# A helical minibinder against a bacterial DUF4365 protein

The binder covers a largely hydrophobic face of β-strands on a bacterial DUF4365 domain-containing protein, bordered by a loop and a helix near the C-terminus. Its third helix lies across the strands, while its first runs beside the loop.

Target sequence: MEMMMHGFQVYSTEVDDRGVDFVVRYENGPFLSIQVKSIREKGYVFMQKEKFKLSPDLYLALAILHEGVEPRLYLIPSTAWKKPNELLVDRDYEGKKSKPEWGLNLSKKNMGLLEDYAFSKILPKLKNKKV

Starting binder, a 94-residue minibinder: NDIFEEIKEILKKVRKYEKKIKKAKNKDDYKKVLKELEEFSEDIEKKFKKAAKKVKEDDENNFELLIYLFILEVMIKVILKKYIKDVKKKIKKQ

Predicted starting complex, target first:
């Protein structure tokens, strides 16, 4: 148990092999699982599908790190991957050795797609989640 | 502003260790980096507790910034744990 602020309960985990980095709950709402990834301006990050199962209770916290600039944070509901696009990709690697993954392929061209998931826009919405 | 500068310094150190790991050539190099990484990793929680205290002193109700700091702390801890794990693997293979 790490932190309580204005009805938010935030818990970090010591177990990193399962993919979940921390858990958040607003008052008596559901426990929301958060996985953390970072990108240094642009690039590709991914979660193996077996460790990132799309659900209303799972989010990706993405930090974009640019040297000398305040980190930009995004909270992306895992259900956003149910409608893949140029940013949020579905890679099954059918017929190949690599495991299936949900990906985030950030480029200058598609960076604007992240703005719907800006931390300041999504964090307040977590208060509305019901069990 | 002062909190932002502290975060930038922490991220500079994270980048510094990333470069040191890439430049390491032998077991002794990896052992030196590992010791420094473990010490730095132990300091992260303390640094973020201090930053959070400053935020609360300025505005106790600034929960958005406090959660932002917590997410950054978790992110940095995850990165450093990965670096430590990778370096330990390199030592073990040599």
């Amino acid at each position: 148990m790490e932190m309580m602020m204005h009805g938010f309960q935030v818990y970090s985990t010591e177990v990193d092999d399962r993919g979940v980095d921390f858990v958040v709950r607003y008052e008596n709402g559901p426990f929301l699982s958060i996985q953390v990834k970072s990108i240094r301006e642009k690039g590709y990050v991914f979660m193996q599908k077996e460790k990132f199962k799309l659900s209303p209770d799972l989010y990706l916290a993405l930090a974009i790190l640019h040297e000398g600039v305040e980190p930009r944070l995004y909270l992306i509901p895992s259900t956003a991957w149910k409608k893949p696009n140029e940013l949020l990709v579905d890679r099954d690697y059918e017929g190949k050795k690599s495991k299936p993954e949900w990906g985030l392929n950030l480029s200058k061209k598609n960076m604007g797609l992240l703005e719907d998931y800006a931390f300041s826009k999504i964090l307040p919405k977590l208060k509305n989640k019901k069990v | 502003n002062d909190i932002f500068e502290e975060i930038k310094e922490i991220l500079k150190k994270v980048r510094k260790y990333e470069k040191k790991i890439k430049k390491a050539k032998n077991k002794d190099d990896y052992k030196k980096v590992l010791k420094e990484l473990e010490e730095f990793s132990e300091d992260i929680e303390k640094k973020f507790k201090k930053a959070a205290k400053k935020v609360k002193e300025d505005d106790e109700n600034n929960f958005e910034l406090l959660i932002y700091l917590f997410i950054l702390e978790v992110m940095i801890k995850v990165i450093l744990k990965k670096y430590i794990k990778d370096v330990k693997k390199k030592i073990k293979k040599q």

Every structure and every effect on binding described here is a computational prediction, not a measurement. Each design is made from, and compared with, the best one so far, which I call the parent. All changes are in the binder.

## The third helix and the target's loop

Phe4Asp/Leu11Tyr/Tyr68Arg is likely a large setback. In the parent, Phe4 and Leu11 hold the first helix against target Glu70, Leu65 and Pro71. Tyr68, on the third helix, hydrogen-bonds to the backbone of that proline and covers target Leu73 and Phe119. The new design has no reliable pose, so we cannot tell which change matters.

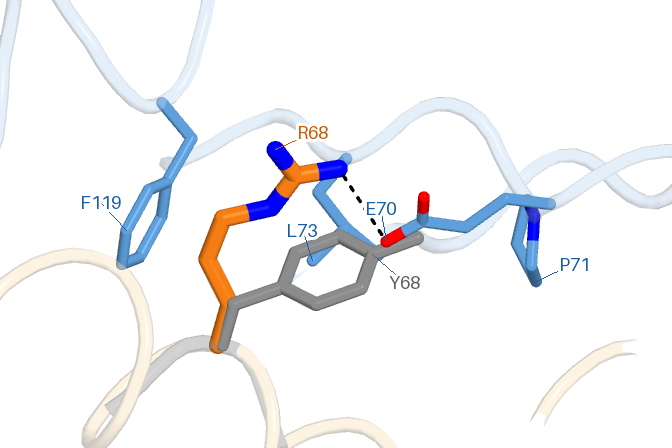
Tyr68Arg near target Pro71, Leu73 and Phe119, with the old side chain gray, the new one orange and target residues blue, as in all close-ups. These views use one predicted model apiece and draw its polar contacts as dashes; only those that persist from model to model count as bonds in the text.

Carrying Phe63Ile/Leu72Phe, the binder probably binds about as well as the parent. Ile63 keeps target His6 and Phe8 but no longer reaches Leu123, while Phe72 adds target Ala63 to its existing neighbours, Pro71 and Leu73. The loss and gain may offset each other.

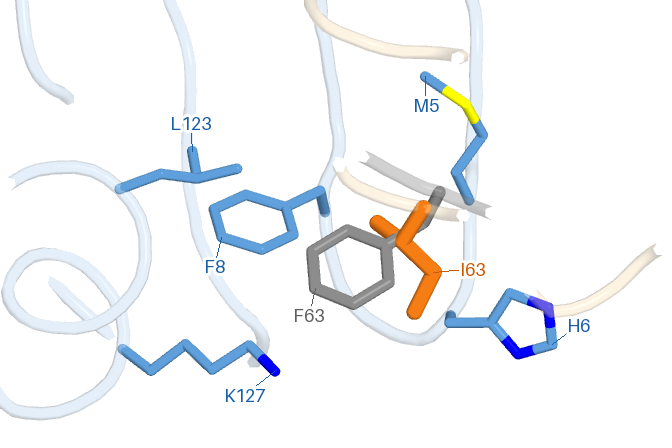
Phe63Ile beside target His6, Phe8 and Leu123.

For Tyr68Val/Ile79Ser, predicted affinity goes down. No dependable pose emerges. Valine is presumably too short to replace tyrosine against target Leu73 and Phe119, though serine also replaces an isoleucine that grazed target Ser38.

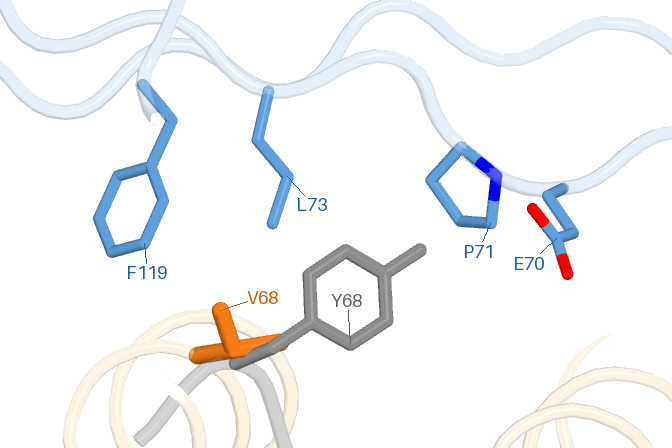
Tyr68Val among target Pro71, Leu73 and Phe119.

With Glu18Leu/Tyr68Arg, the binder likely ranks alongside the parent. Leu18 gives up the salt bridge to target Arg40. Arg68 loses the backbone hydrogen bond but still lies against target Leu73 and Phe119, suggesting that its long aliphatic stem can stand in for the ring. Arginine here is thus unlikely to explain the first design's drop alone.

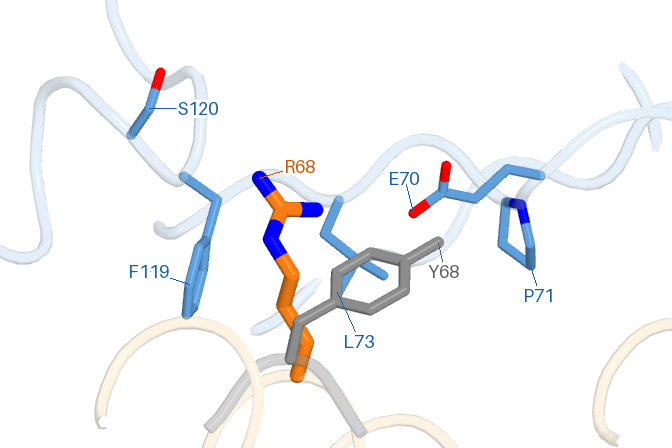
Tyr68Arg with target Pro71, Leu73 and Phe119.

Predicted affinity after Glu60Met/Tyr68Ala is reduced. Met60, in a binder loop, loses the glutamate's faint contact with target His6. Ala68 only brushes target Phe119 and Leu123, leaving Leu73 and the hydrogen bond behind. As with valine, I suspect position 68 lacks reach.

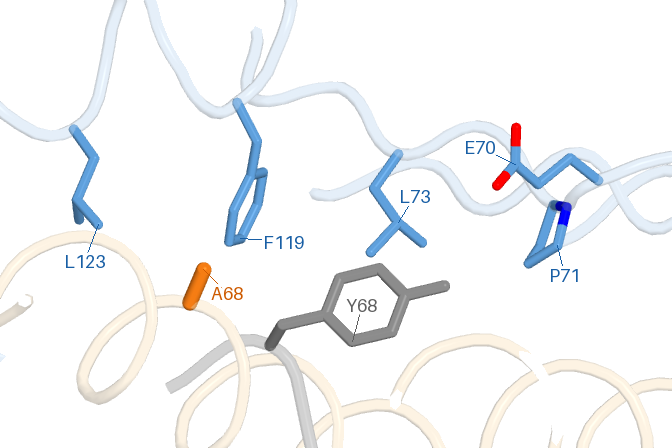
Tyr68Ala near target Leu73, Phe119 and Leu123.

## Across the strands

Under Phe63Ile/Met75Gln, the interface is expected to become much weaker. The binder cannot be placed with confidence. Since Ile63 was tolerated earlier, albeit with Phe72, suspicion falls on Gln75. It puts a polar amide where methionine lay across target Val36, Ser38, Ala63 and Leu65, a mostly nonpolar patch.

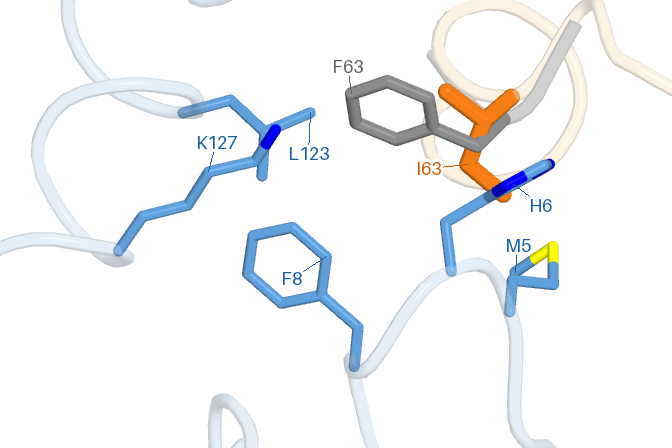
Phe63Ile, with the variant laid onto the earlier design's pose, near target His6, Phe8 and Leu123.

Arg15Ser/Phe70Leu is likely a wash. Serine removes a positive charge close to target Arg40, along with the packing there. Leu70 keeps target Met3 and Val10 and gains Met5, but loses Glu2, Ser12 and Phe22. The whole binder shifts, its first helix trading old contacts for new ones at target Leu65, Glu67 and Val69.

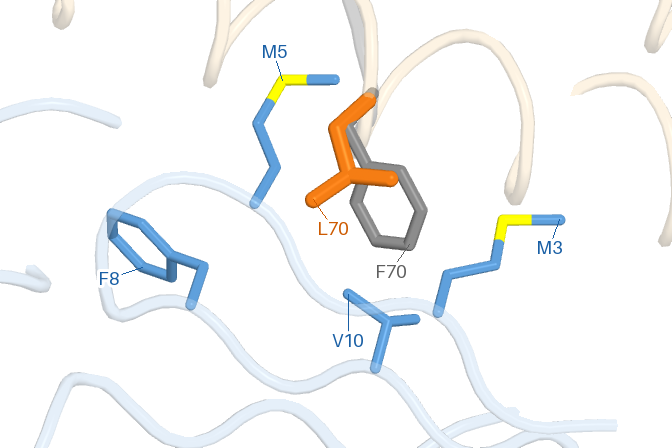
Phe70Leu, with the old binder laid onto the new pose, beside target Met3, Met5 and Val10.

Carrying Phe70Leu/Val74Thr, the binder is probably much stronger than the parent. Leu70 makes a more compact contact than the ring did, confined to target Val10 and Phe22. Thr74 stays beside target Asp21 and exchanges Phe22 for Val36, and binder Ile71 now reaches target Ala61. Threonine's hydroxyl and methyl plausibly suit a boundary between acidic and nonpolar surface. Leu70 brought no gain alongside Ser15, so the benefit may lie in Thr74 or in the pairing. This design becomes the parent.

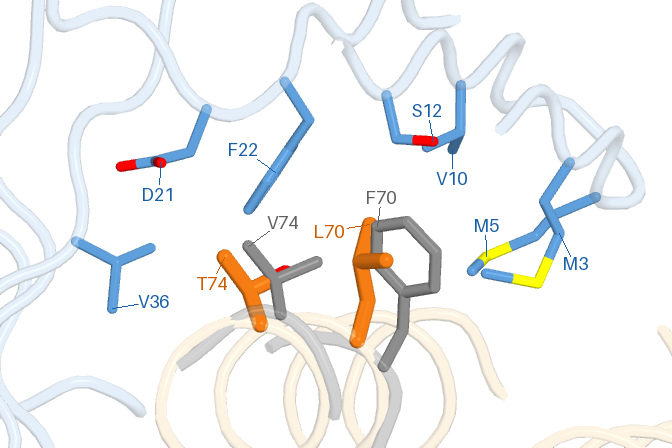
Phe70Leu/Val74Thr over target Val10, Asp21, Phe22 and Val36.

For Phe63Lys/Tyr68Trp, the affinity prediction falls sharply. The binder adopts a different pose, with Lys63 leaving target Phe8 for Tyr26. Trp68 keeps target Phe119 but trades Leu73 and the Pro71 hydrogen bond for Leu75 and Ile122. Either the new charge or the bulkier ring could disturb the seating.

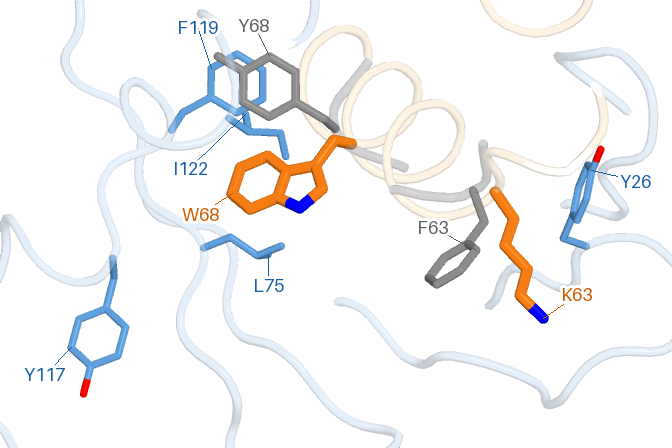
Phe63Lys/Tyr68Trp, with the old binder laid onto the new pose, near target Tyr26, Leu75, Phe119 and Ile122.

With Leu65Asp/Met75Val/Val78Met, the binder likely ranks above the parent. Binder position 65 makes no lasting contact either way. Val75 keeps target Ser38 but releases Ala63 and Leu65, and Met78 grazes target Val36 instead of Asp21. These thinner local contacts do not explain the gain, and Tyr68 also loses its hydrogen bond. The helix may simply sit better, since binder Phe63, Leu66 and Ile67 pick up target Tyr26, Phe8 and Val24, respectively. All three changes pass into the new parent.

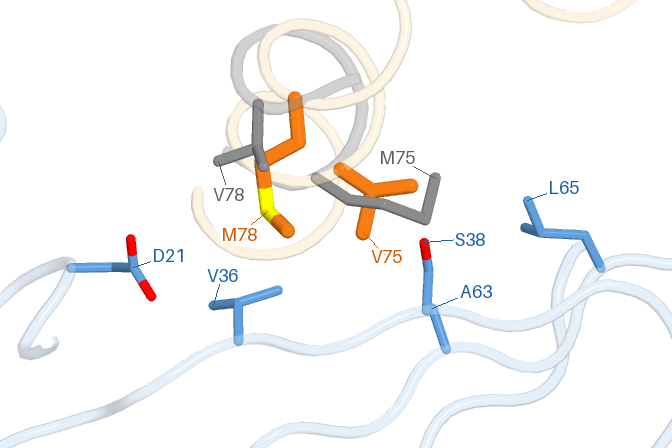
Met75Val/Val78Met facing target Asp21, Val36, Ser38, Ala63 and Leu65.

Modelled affinity after Lys56Trp/Glu64Tyr/Leu70Glu is greatly reduced. Trp56, on the second helix, keeps target Met5 and adds His6. Tyr64 stays against target Leu123 but forfeits the salt bridge to Lys127. Binder Glu70 places a carboxylate against target Met1, Val10 and Phe22, where shedding water is probably costly. Either of the last two changes could account for the drop.

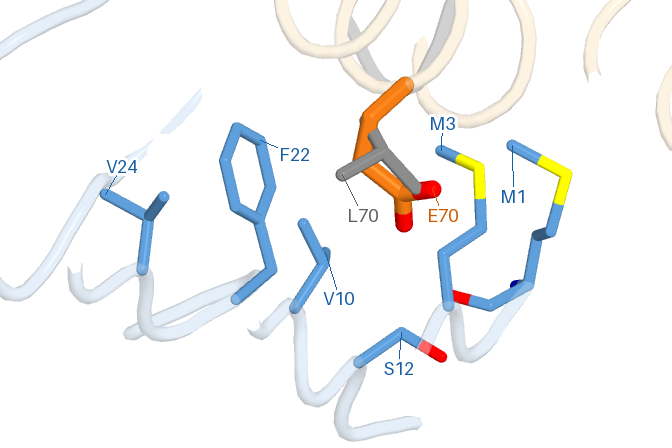
Leu70Glu against target Met1, Val10 and Phe22.

## The two ends of the interface

Under Glu18Ser/Phe63Ser/Leu72Phe, the interface is predicted to weaken. Ser18 drops the salt bridge to target Arg40, and Phe72 keeps target Pro71 but loses Leu73. Both the missing bridge and Phe72 were tolerated earlier, which points toward Ser63. It scarcely reaches target Phe8, whereas this parent's phenylalanine spans Phe8, Tyr26, Leu123 and Lys127.

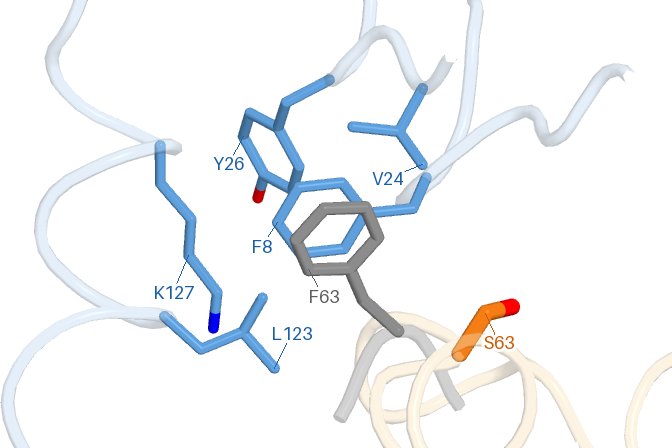
Phe63Ser among target Phe8, Tyr26, Leu123 and Lys127.

Phe4Gln/Arg15Gln/Val75Phe is likely a setback. Gln4 still meets target Glu70. Gln15 touches target Glu67 but loses arginine's salt bridge to it and the contact with Arg40. Phe75 spreads from target Ser38 onto Ala63, Leu65 and Pro71. That extra coverage brings no net benefit, perhaps because the ring props the helix away from the strands, though the first-helix changes may also contribute.

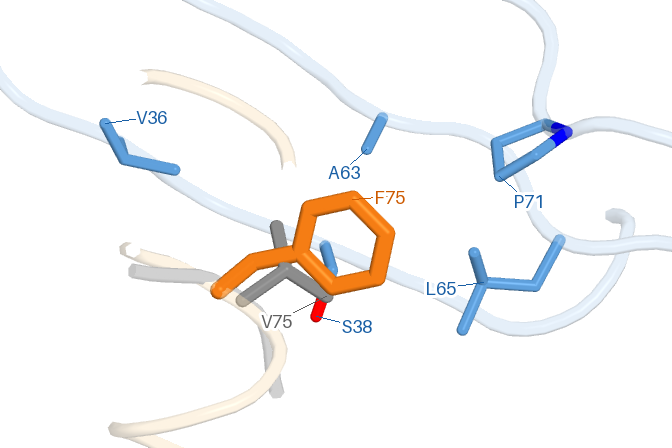
Val75Phe beside target Ser38, Ala63, Leu65 and Pro71.

Carrying Glu64Trp/Ile71Leu/Lys81Arg, the binder is probably far weaker than the parent. Trp64 abandons target Leu123 and the Lys127 salt bridge for Leu75 and Ile122. Leu71 retains target Phe22, Ala61 and Phe119 but loses Leu73, and Arg81 gains only a glancing contact with target Glu14. The pose shifts too. This is another large drop with an aromatic replacing the acid at 64, although neither case isolates it.

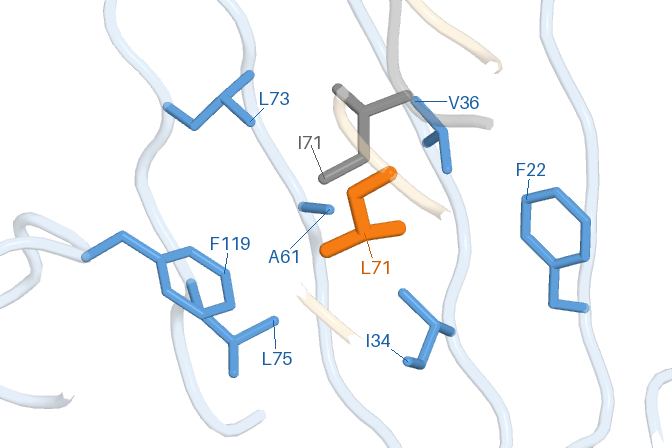
Ile71Leu among target Phe22, Ala61, Leu73 and Phe119.

For Lys8Asn/Val55Trp/Phe63Val, predicted affinity declines. Asn8 only skims the target loop where lysine rested on Val69 and Glu70, while Trp55 firms up a marginal contact with target Met5. Val63 retains just target Phe8, again suggesting that a small side chain underfills this site.

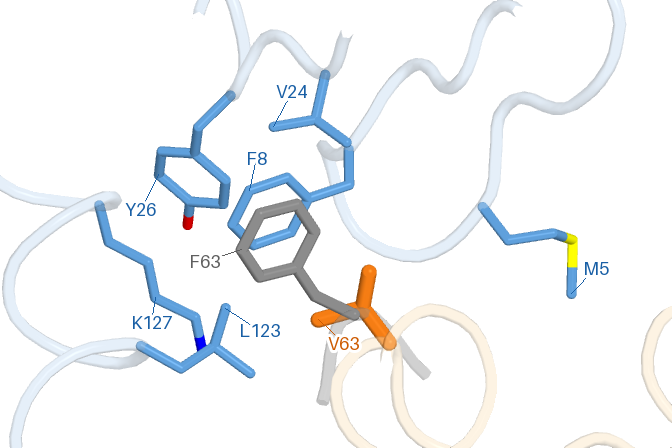
Phe63Val near target Phe8, Tyr26, Leu123 and Lys127.

## The first helix and the charged rim

With Arg15Tyr/Lys56Met, the binder likely ranks level with the parent. Tyr15 lies against target Arg40 and Glu67, shedding both the repulsion from the former and the salt bridge to the latter, which may cancel. Met56 keeps target Met5, adds Met3 and hydrogen-bonds through the backbone to His6, without evident net gain. Neither change is kept.

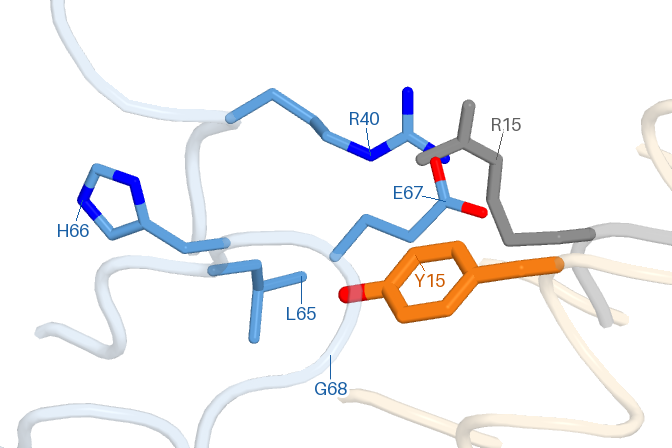
Arg15Tyr beside target Arg40 and Glu67.

Expected affinity after Lys8Glu/Arg15Asp/Phe63Leu is sharply reduced. Glu8 withdraws from target Val69 and Glu70, plausibly repelled by the acidic loop. Asp15 forms a salt bridge with target Arg40 but now sits near the like charge of Glu67. Leu63 keeps target Phe8 but swaps Tyr26, Leu123 and Lys127 for Met5 and His6. The cost may be shared among them.

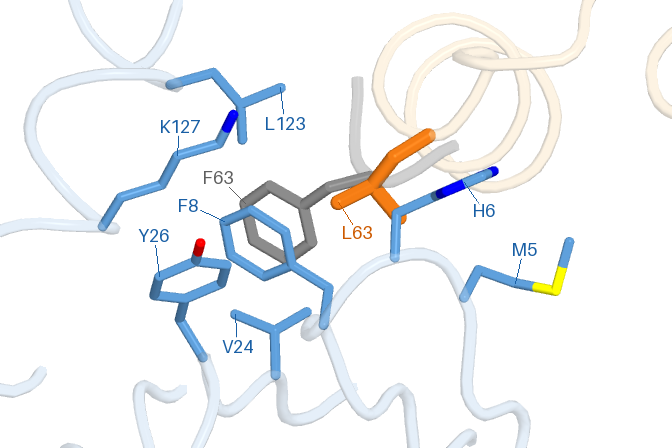
Phe63Leu with target Met5, His6, Phe8, Tyr26, Leu123 and Lys127.

Under Arg15Tyr/Tyr17Leu/Glu64Asp, the interface is predicted to become stronger. Tyr15 again rests on target Arg40 and Glu67, and binder Lys19 now supplies a salt bridge to that glutamate. The shorter Asp64 preserves both the target Leu123 contact and the Lys127 bridge, while binder Phe63 gains target Leu126. Position 17 has no consistent target contact before or after. Because Tyr15 gave no gain alongside Met56, I would credit only the combination. All three changes are kept.

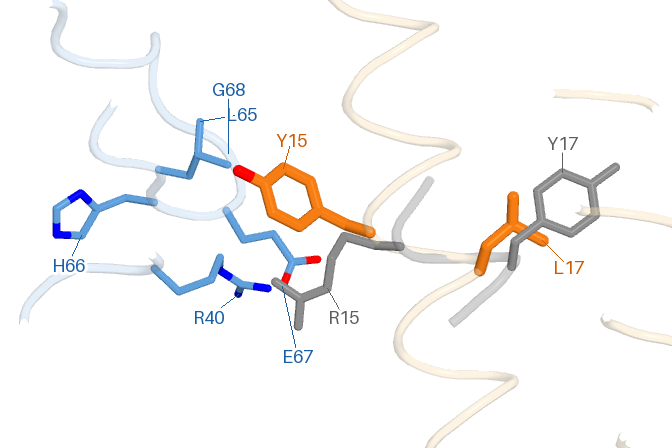
Arg15Tyr/Tyr17Leu, with target Arg40 and Glu67.

## What this surface asks of a binder

That last design is the best overall, with a confidently modelled interface and predicted binding far better than the start. It carries Arg15Tyr/Tyr17Leu/Glu64Asp/Leu65Asp/Phe70Leu/Val74Thr/Met75Val/Val78Met.

Final binder: NDIFEEIKEILKKVYKLEKKIKKAKNKDDYKKVLKELEEFSEDIEKKFKKAAKKVKEDDENNFDDLIYLLILETVIKMILKKYIKDVKKKIKKQ

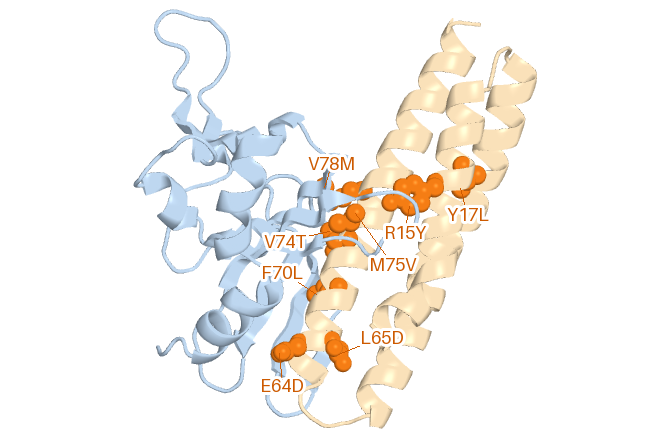
The final complex, with the target pale blue, the binder pale orange and side chains that differ from the start as orange spheres.

The predictions favor a third helix that presents well-fitted hydrophobic side chains to the strands. Binder Phe63 spans target Phe8, Val24 and Tyr26, Leu70 covers target Val10 and Phe22, and Ile67 and Ile71 meet target Phe119. Position 68 needs enough length to reach target Leu73 and Phe119, which tyrosine and arginine both supply. Farther along, the preferred set is Thr74 beside target Asp21, a compact Val75 over target Ser38 and Met78 against target Val36.

At the rim, they favor an acid at binder position 64 facing target Lys127, and a neutral Tyr15 against target Arg40 and Glu67, whose charges are paired by binder Glu18 and Lys19. Phe4 and Leu11 keep the first helix on target Pro71.

The choices to avoid, inferred from designs with several changes at once, are small residues or tryptophan at 68, aromatics at 64, an acid at 70, and glutamine or phenylalanine at 75. Replacing Phe63 is also disfavored, with only isoleucine tolerated, and only in one early design.